The target is the gammaproteobacterial UPF0235 protein BegalDRAFT_0095.

Target sequence: MTFYRWDGADLILSVHVQPRASQTNIVGVHQDRLKIRTTATPVDGQANAELIKLLAKTFGVAKSHITLLQGDTSREKRFKIQSPRQLPPFIEKNE

Starting minibinder: GPLPPETEEDRRLDLEAVRQLRRAVRRLRRRGRFTARHAAFVRGQAQNYFPEIRAALLEILEEP

All structures and binding effects described here are computed, and it would take experiments to confirm them.

The first mutant is Glu6→Leu + Leu21→Phe + Arg33→Glu. In the starting binder, our baseline, Leu21 on helix 1 rests against target Pro89 and Phe90. In the binder's loops, Glu6 has no lasting partner and Arg33 grazes target Glu92. There is reason to expect that these edits make binding neither stronger nor weaker, so the baseline stands. Phe21 keeps target Phe90 but not Pro89, Leu6 skims target Ser22, and Glu33 sits near the like charge of target Glu92. Other contacts shift too, and gains may be cancelling losses.

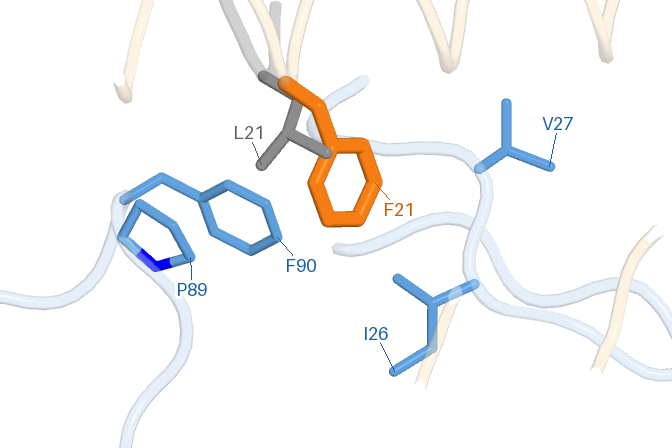
Leu21→Phe, with the old side chain gray, the new one orange, and target Ile26, Val27, Pro89 and Phe90 blue. Each close-up shows one of several predicted models, with close polar atoms joined by dashes; only those that persist from model to model count as bonds in the text.

Ala24→Val enlarges a helix 1 residue that also lies against target Pro89 and Phe90. The result is predicted to be a looser binder than the baseline. No reliable bound arrangement emerges, so I can only infer that alanine's methyl group fits a space too tight for a branched side chain.

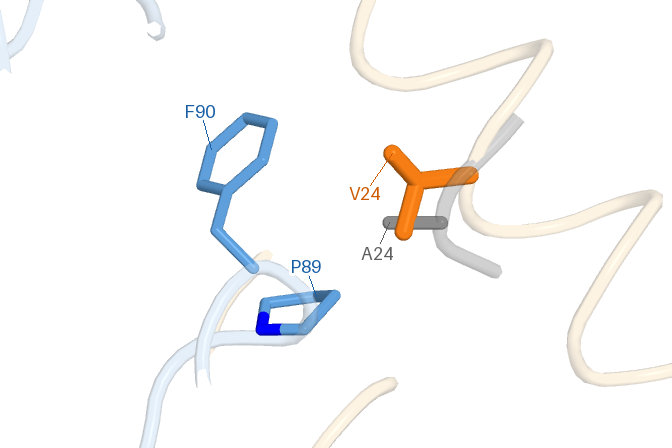
Ala24→Val beside target Pro89 and Phe90.

Phe41→Glu replaces a ring on helix 2 that contacts target Thr58, Pro88, Pro89 and Phe90. With this mutant, binding is expected to decrease sharply relative to the baseline. The binder can no longer be placed with confidence. A carboxylate is costly to strip of water, and is probably a poor substitute for an aromatic ring on this largely nonpolar patch.

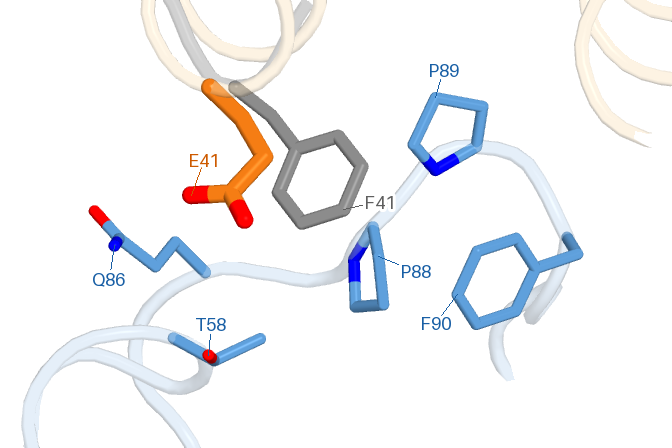
Phe41→Glu with target Thr58, Pro88, Pro89 and Phe90.

Val25→Tyr changes a helix 1 residue that leans on target Pro89. All told, this mutant is predicted to bind more weakly than the baseline. Its position on the target is uncertain, but tyrosine may simply be too long for the space valine occupies.

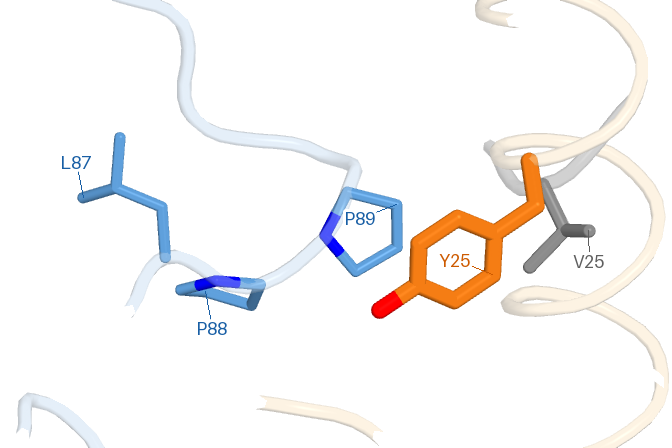
Val25→Tyr near target Leu87, Pro88 and Pro89.

Arg37→Glu reverses a charge on helix 2, where the binder's arginine hydrogen-bonds to the backbone of target Arg85. It seems from the prediction that this mutant binds about as strongly as the baseline, which stays in place. Glu37 finds no regular partner, suggesting that the original bond is worth little, as is common where water can compete.

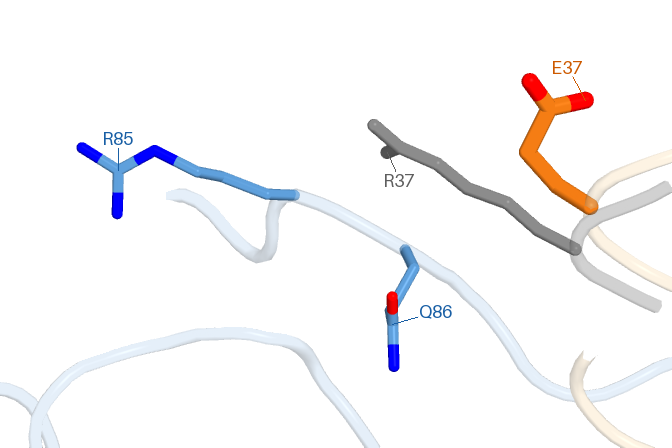
The binder's Arg37→Glu beside target Arg85 and Gln86.

Glu16→Met alters a helix 1 residue that only brushes target His30. There is reason to expect that this edit makes binding stronger, and the mutant becomes the baseline. Met16 lies against target Val27, a plausible partner for a flexible nonpolar chain. Elsewhere, binder Leu13 gains contact with target Arg37, and binder Asn48 and Tyr49 engage target Asn25, so the benefit may be partly indirect.

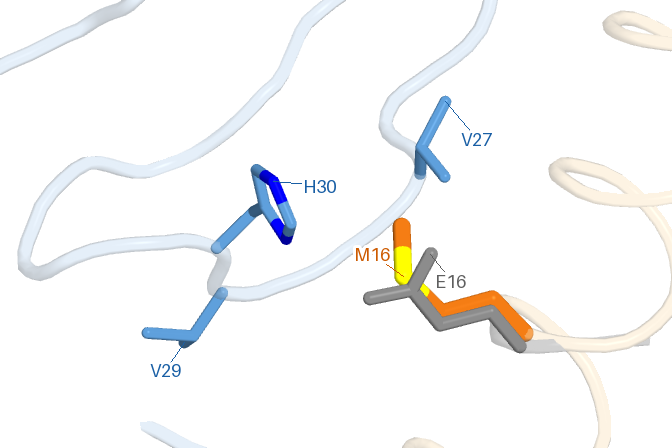
Glu16→Met with target Val27, Val29 and His30.

Leu13→Ser + Ala24→Phe + Phe41→Met spans both helices. Leu13 contacts target Val27, Lys35 and Arg37, while Ala24 and Phe41 share the patch around target Pro89 and Phe90. The combination is modelled as a far looser binder than the baseline, with no dependable bound structure. Given the result with valine, crowding at binder position 24 is a reasonable suspect, but the blame cannot be assigned to one edit.

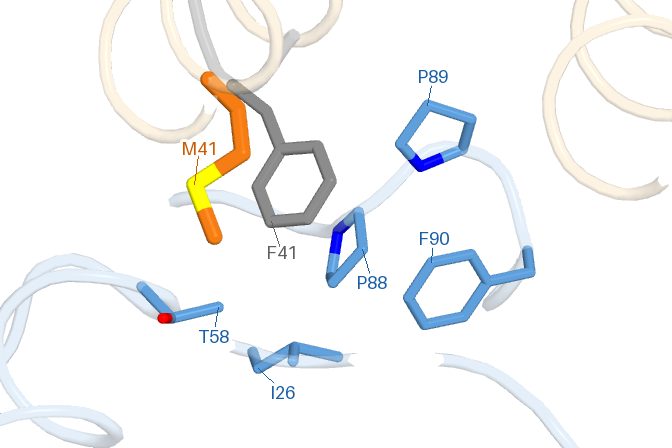
Phe41→Met, laid onto the earlier design's pose, with target Ile26, Thr58, Pro88, Pro89 and Phe90.

Val42→Leu lengthens a helix 2 side chain that hardly reaches target Pro89. Once this edit is made, binding is expected to fall far below the baseline. Leu42 makes no persistent contact, and binder Leu13, Ala24 and Asn48 lose their respective contacts with target Val27, Phe90 and Asn25. Such scattered losses suggest that leucine disturbs how the binder's helices sit together.

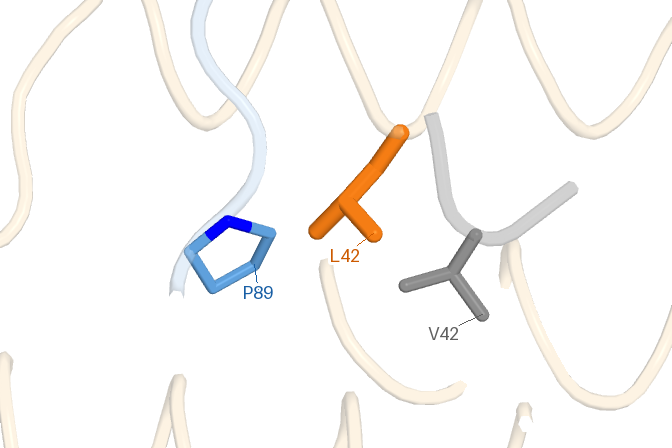
Val42→Leu near target Pro89.

Tyr49→Gln edits the loop after helix 2, where tyrosine lies against target Asn25 and hydrogen-bonds to the backbone of target Ile26. All told, the mutant is computed to bind much more weakly than the baseline. Gln49 only skims target Asn25 and Arg37, while binder Asp10 and Leu13 also lose contacts. Glutamine can form hydrogen bonds, but presumably lacks the reach and flat surface to support this end of the interface.

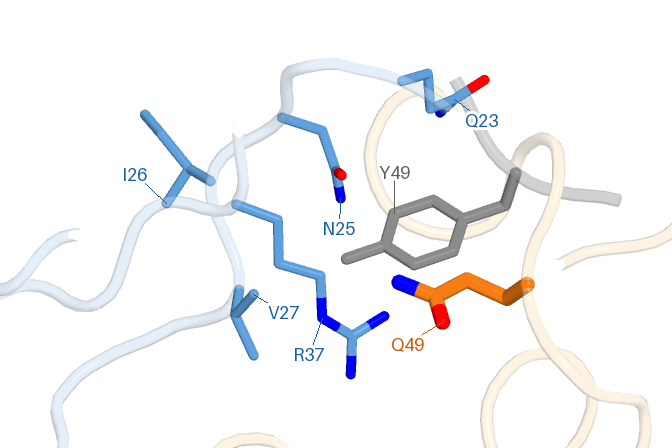
Tyr49→Gln with target Gln23, Asn25, Ile26, Val27 and Arg37.

Asp10→Ile removes a helix 1 carboxylate that hydrogen-bonds to target Ser22 and forms a salt bridge with target Arg37. In the prediction, this mutant seems to bind less strongly than the baseline. Ile10 just grazes that arginine, and binder Leu13 and Asn48 lose contacts as well. The likely reason is that a hydrocarbon side chain cannot satisfy these polar partners.

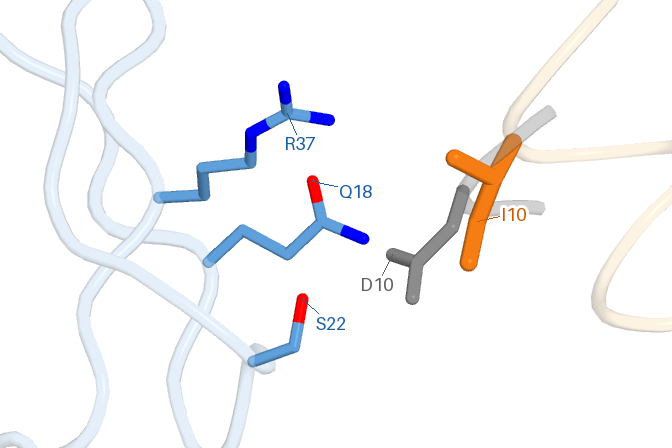
Asp10→Ile with target Gln18, Ser22 and Arg37.

Leu13→Gln puts an amide on helix 1 where leucine meets target Val27, Lys35 and Arg37. There is reason to expect stronger binding from this edit, and it joins Met16 in the baseline. Gln13 hydrogen-bonds to target Lys35. Nearby, binder Asp10 trades its salt bridge with target Arg37 for a hydrogen bond to target Gln18, and binder Leu3 settles against target Ser22. Glutamine probably suits this polar neighborhood better than leucine does.

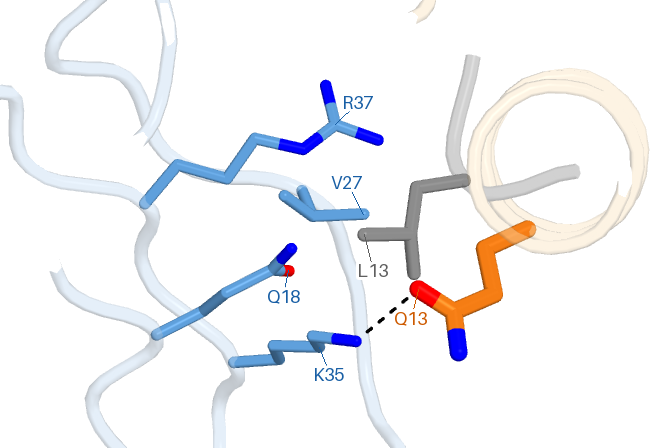
Leu13→Gln among target Gln18, Val27, Lys35 and Arg37.

Arg33→His changes a loop residue that now has only a glancing contact with target Glu92. The mutant is predicted to be about as tight a binder as the baseline, and is not carried forward. His33 has no stable contact with the target. Together with the earlier mutant carrying glutamate here, this suggests that the position contributes little.

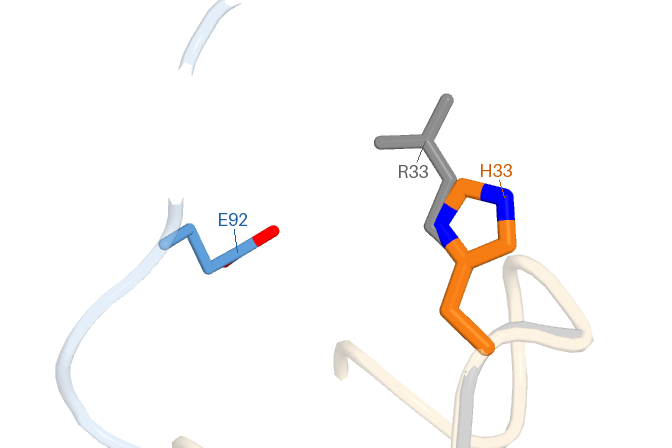
Arg33→His near target Glu92.

Gln20→Phe replaces a helix 1 residue that touches target Val29 and hydrogen-bonds to its backbone. With this edit, binding is expected to increase, and the mutant becomes the baseline. The ring nestles among target Ile26, Gly28, Val29, Leu34 and Phe90, and binder Gln13 gains a hydrogen bond to target Gln18. Burying that much nonpolar surface probably more than repays the lost backbone bond.

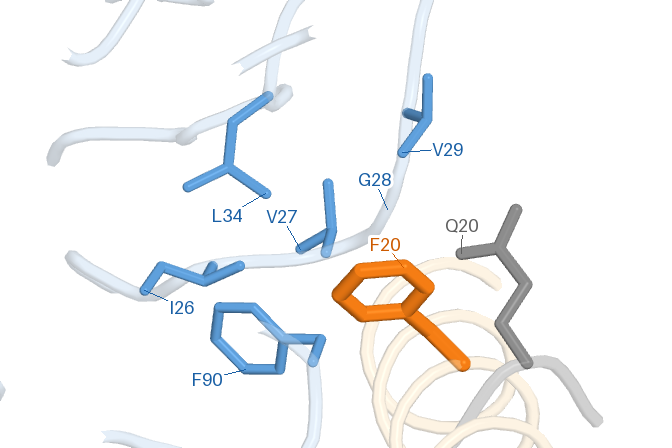
Gln20→Phe among target Ile26, Gly28, Val29, Leu34 and Phe90.

Gln13→Phe + Ala24→Phe + His38→Tyr places large rings on both helices. Gln13 contacts target Gln18 and Arg37, Ala24 meets target Pro89 and Phe90, and His38 rests on the same proline. All told, the mutant is predicted to bind far more weakly than the baseline. There is no trustworthy complex to inspect. Bulk at binder position 24 is again a candidate, although either of the other edits could contribute.

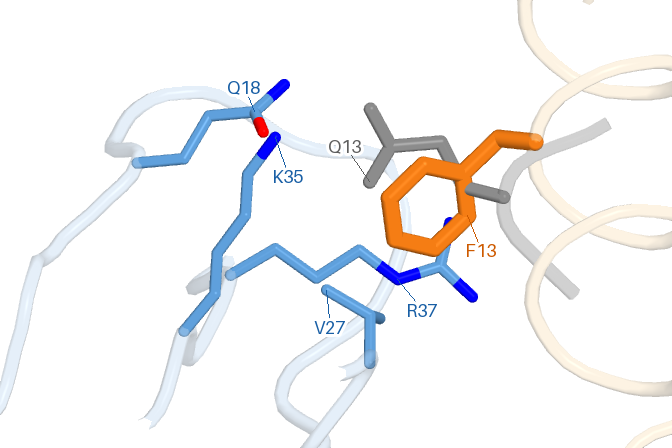
Gln13→Phe, laid onto the earlier design's pose, with target Gln18, Val27, Lys35 and Arg37.

Phe20→Tyr adds a hydroxyl to the ring lying among target Ile26, Gly28, Val29, Leu34 and Phe90. As modelled, this mutant seems to bind less strongly than the baseline. Tyr20 keeps those neighbors except Ile26. Binder Phe41 loses target Phe90 and binder Gln13 loses its bond to target Gln18, although binder Asp10 and Asp14 gain polar contacts. I suspect the hydroxyl is awkward to bury and nudges the ring out of place.

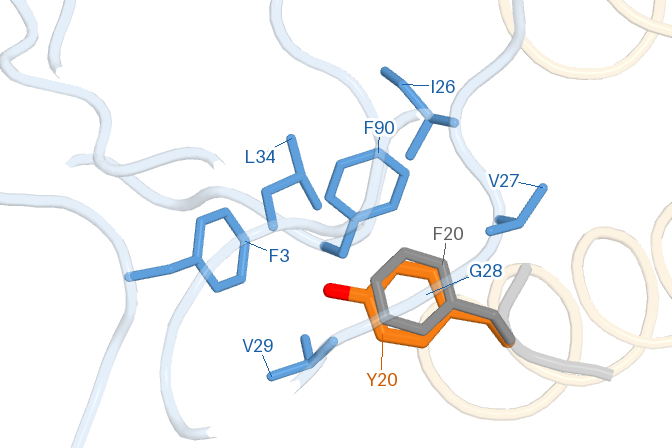
Phe20→Tyr with target Phe3, Ile26, Gly28, Val29, Leu34 and Phe90.

Next comes Met16→Glu + Phe41→Tyr + Phe50→Pro. By now Met16 only brushes target Val27, Phe41 covers target Pro88, Pro89 and Phe90, and Phe50, in a loop, has no lasting target contact. There is reason to expect that these edits together make binding stronger, and all enter the baseline. The restored Glu16 forms a salt bridge with target Lys35, which it did not do in the starting design. Tyr41 keeps the same partners, and Pro50 remains off the interface. The charge pair or a stiffer loop could help, but no edit is tested alone.

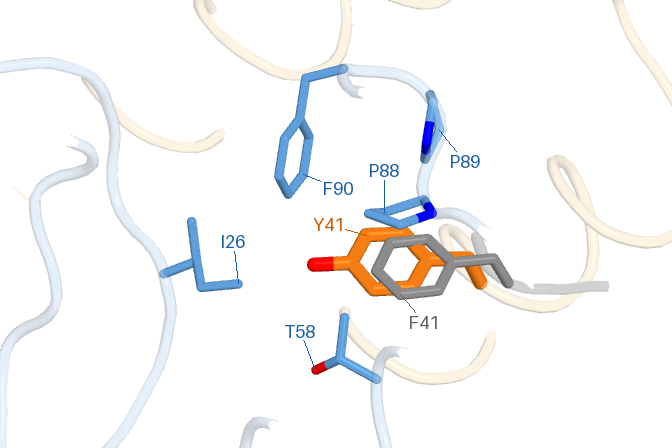
Phe41→Tyr with target Ile26, Thr58, Pro88, Pro89 and Phe90.

Glu16→Asp shortens the helix 1 side chain that pairs with target Lys35. The result is computed to be about as tight a binder as the baseline, so glutamate stays. Asp16 loses the salt bridge and merely grazes target Val27, which argues against that bridge being the main source of the preceding gain.

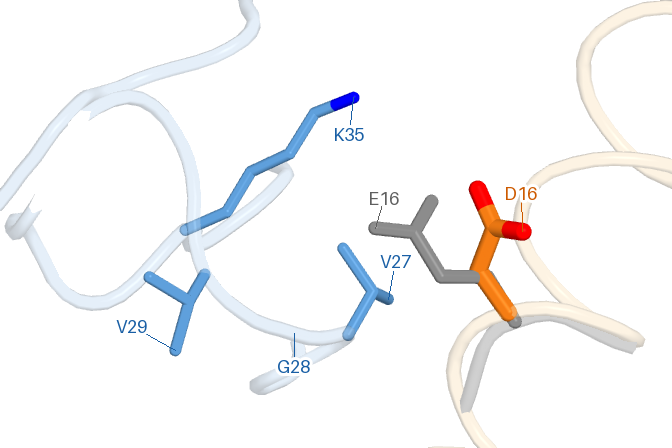
Glu16→Asp with target Val27, Gly28, Val29 and Lys35.

The best design overall carries Leu13→Gln + Gln20→Phe + Phe41→Tyr + Phe50→Pro, with position 16 back at its original glutamate. It is predicted to bind far better than the starting design, through a confidently modelled interface.

Final sequence: GPLPPETEEDRRQDLEAVRFLRRAVRRLRRRGRFTARHAAYVRGQAQNYPPEIRAALLEILEEP

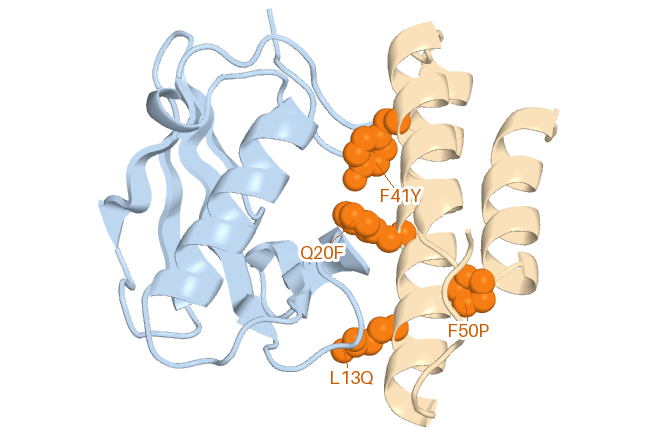
The whole final complex, with the target pale blue, the binder pale orange, and side chains that differ from the start as orange spheres.

The predictions favor a binder that fits closely over the target's nonpolar surface. Binder position 20 does best with phenylalanine, reaching toward target Val29, Leu34 and Phe90. Binder position 41 suits an aromatic ring, phenylalanine or tyrosine, over target Pro88, Pro89 and Phe90. Around these, binder Leu21, Ala24, Val25, Leu28 and His38 enclose target Pro89, and the compact residues at binder positions 24, 25 and nearby 42 are best left as they are.

At the polar end of the site, the predictions favor hydrogen-bonding side chains: binder Asp10 by target Ser22, binder Gln13 by target Gln18, and binder Tyr49 by target Asn25. The charged contacts from binder positions 16, 33 and 37 appear individually dispensable. The changes to avoid are extra bulk at binder positions 24, 25 or 42, a carboxylate at 41, a ring hydroxyl at 20, a nonpolar replacement at 10, and loss of the tyrosine at 49.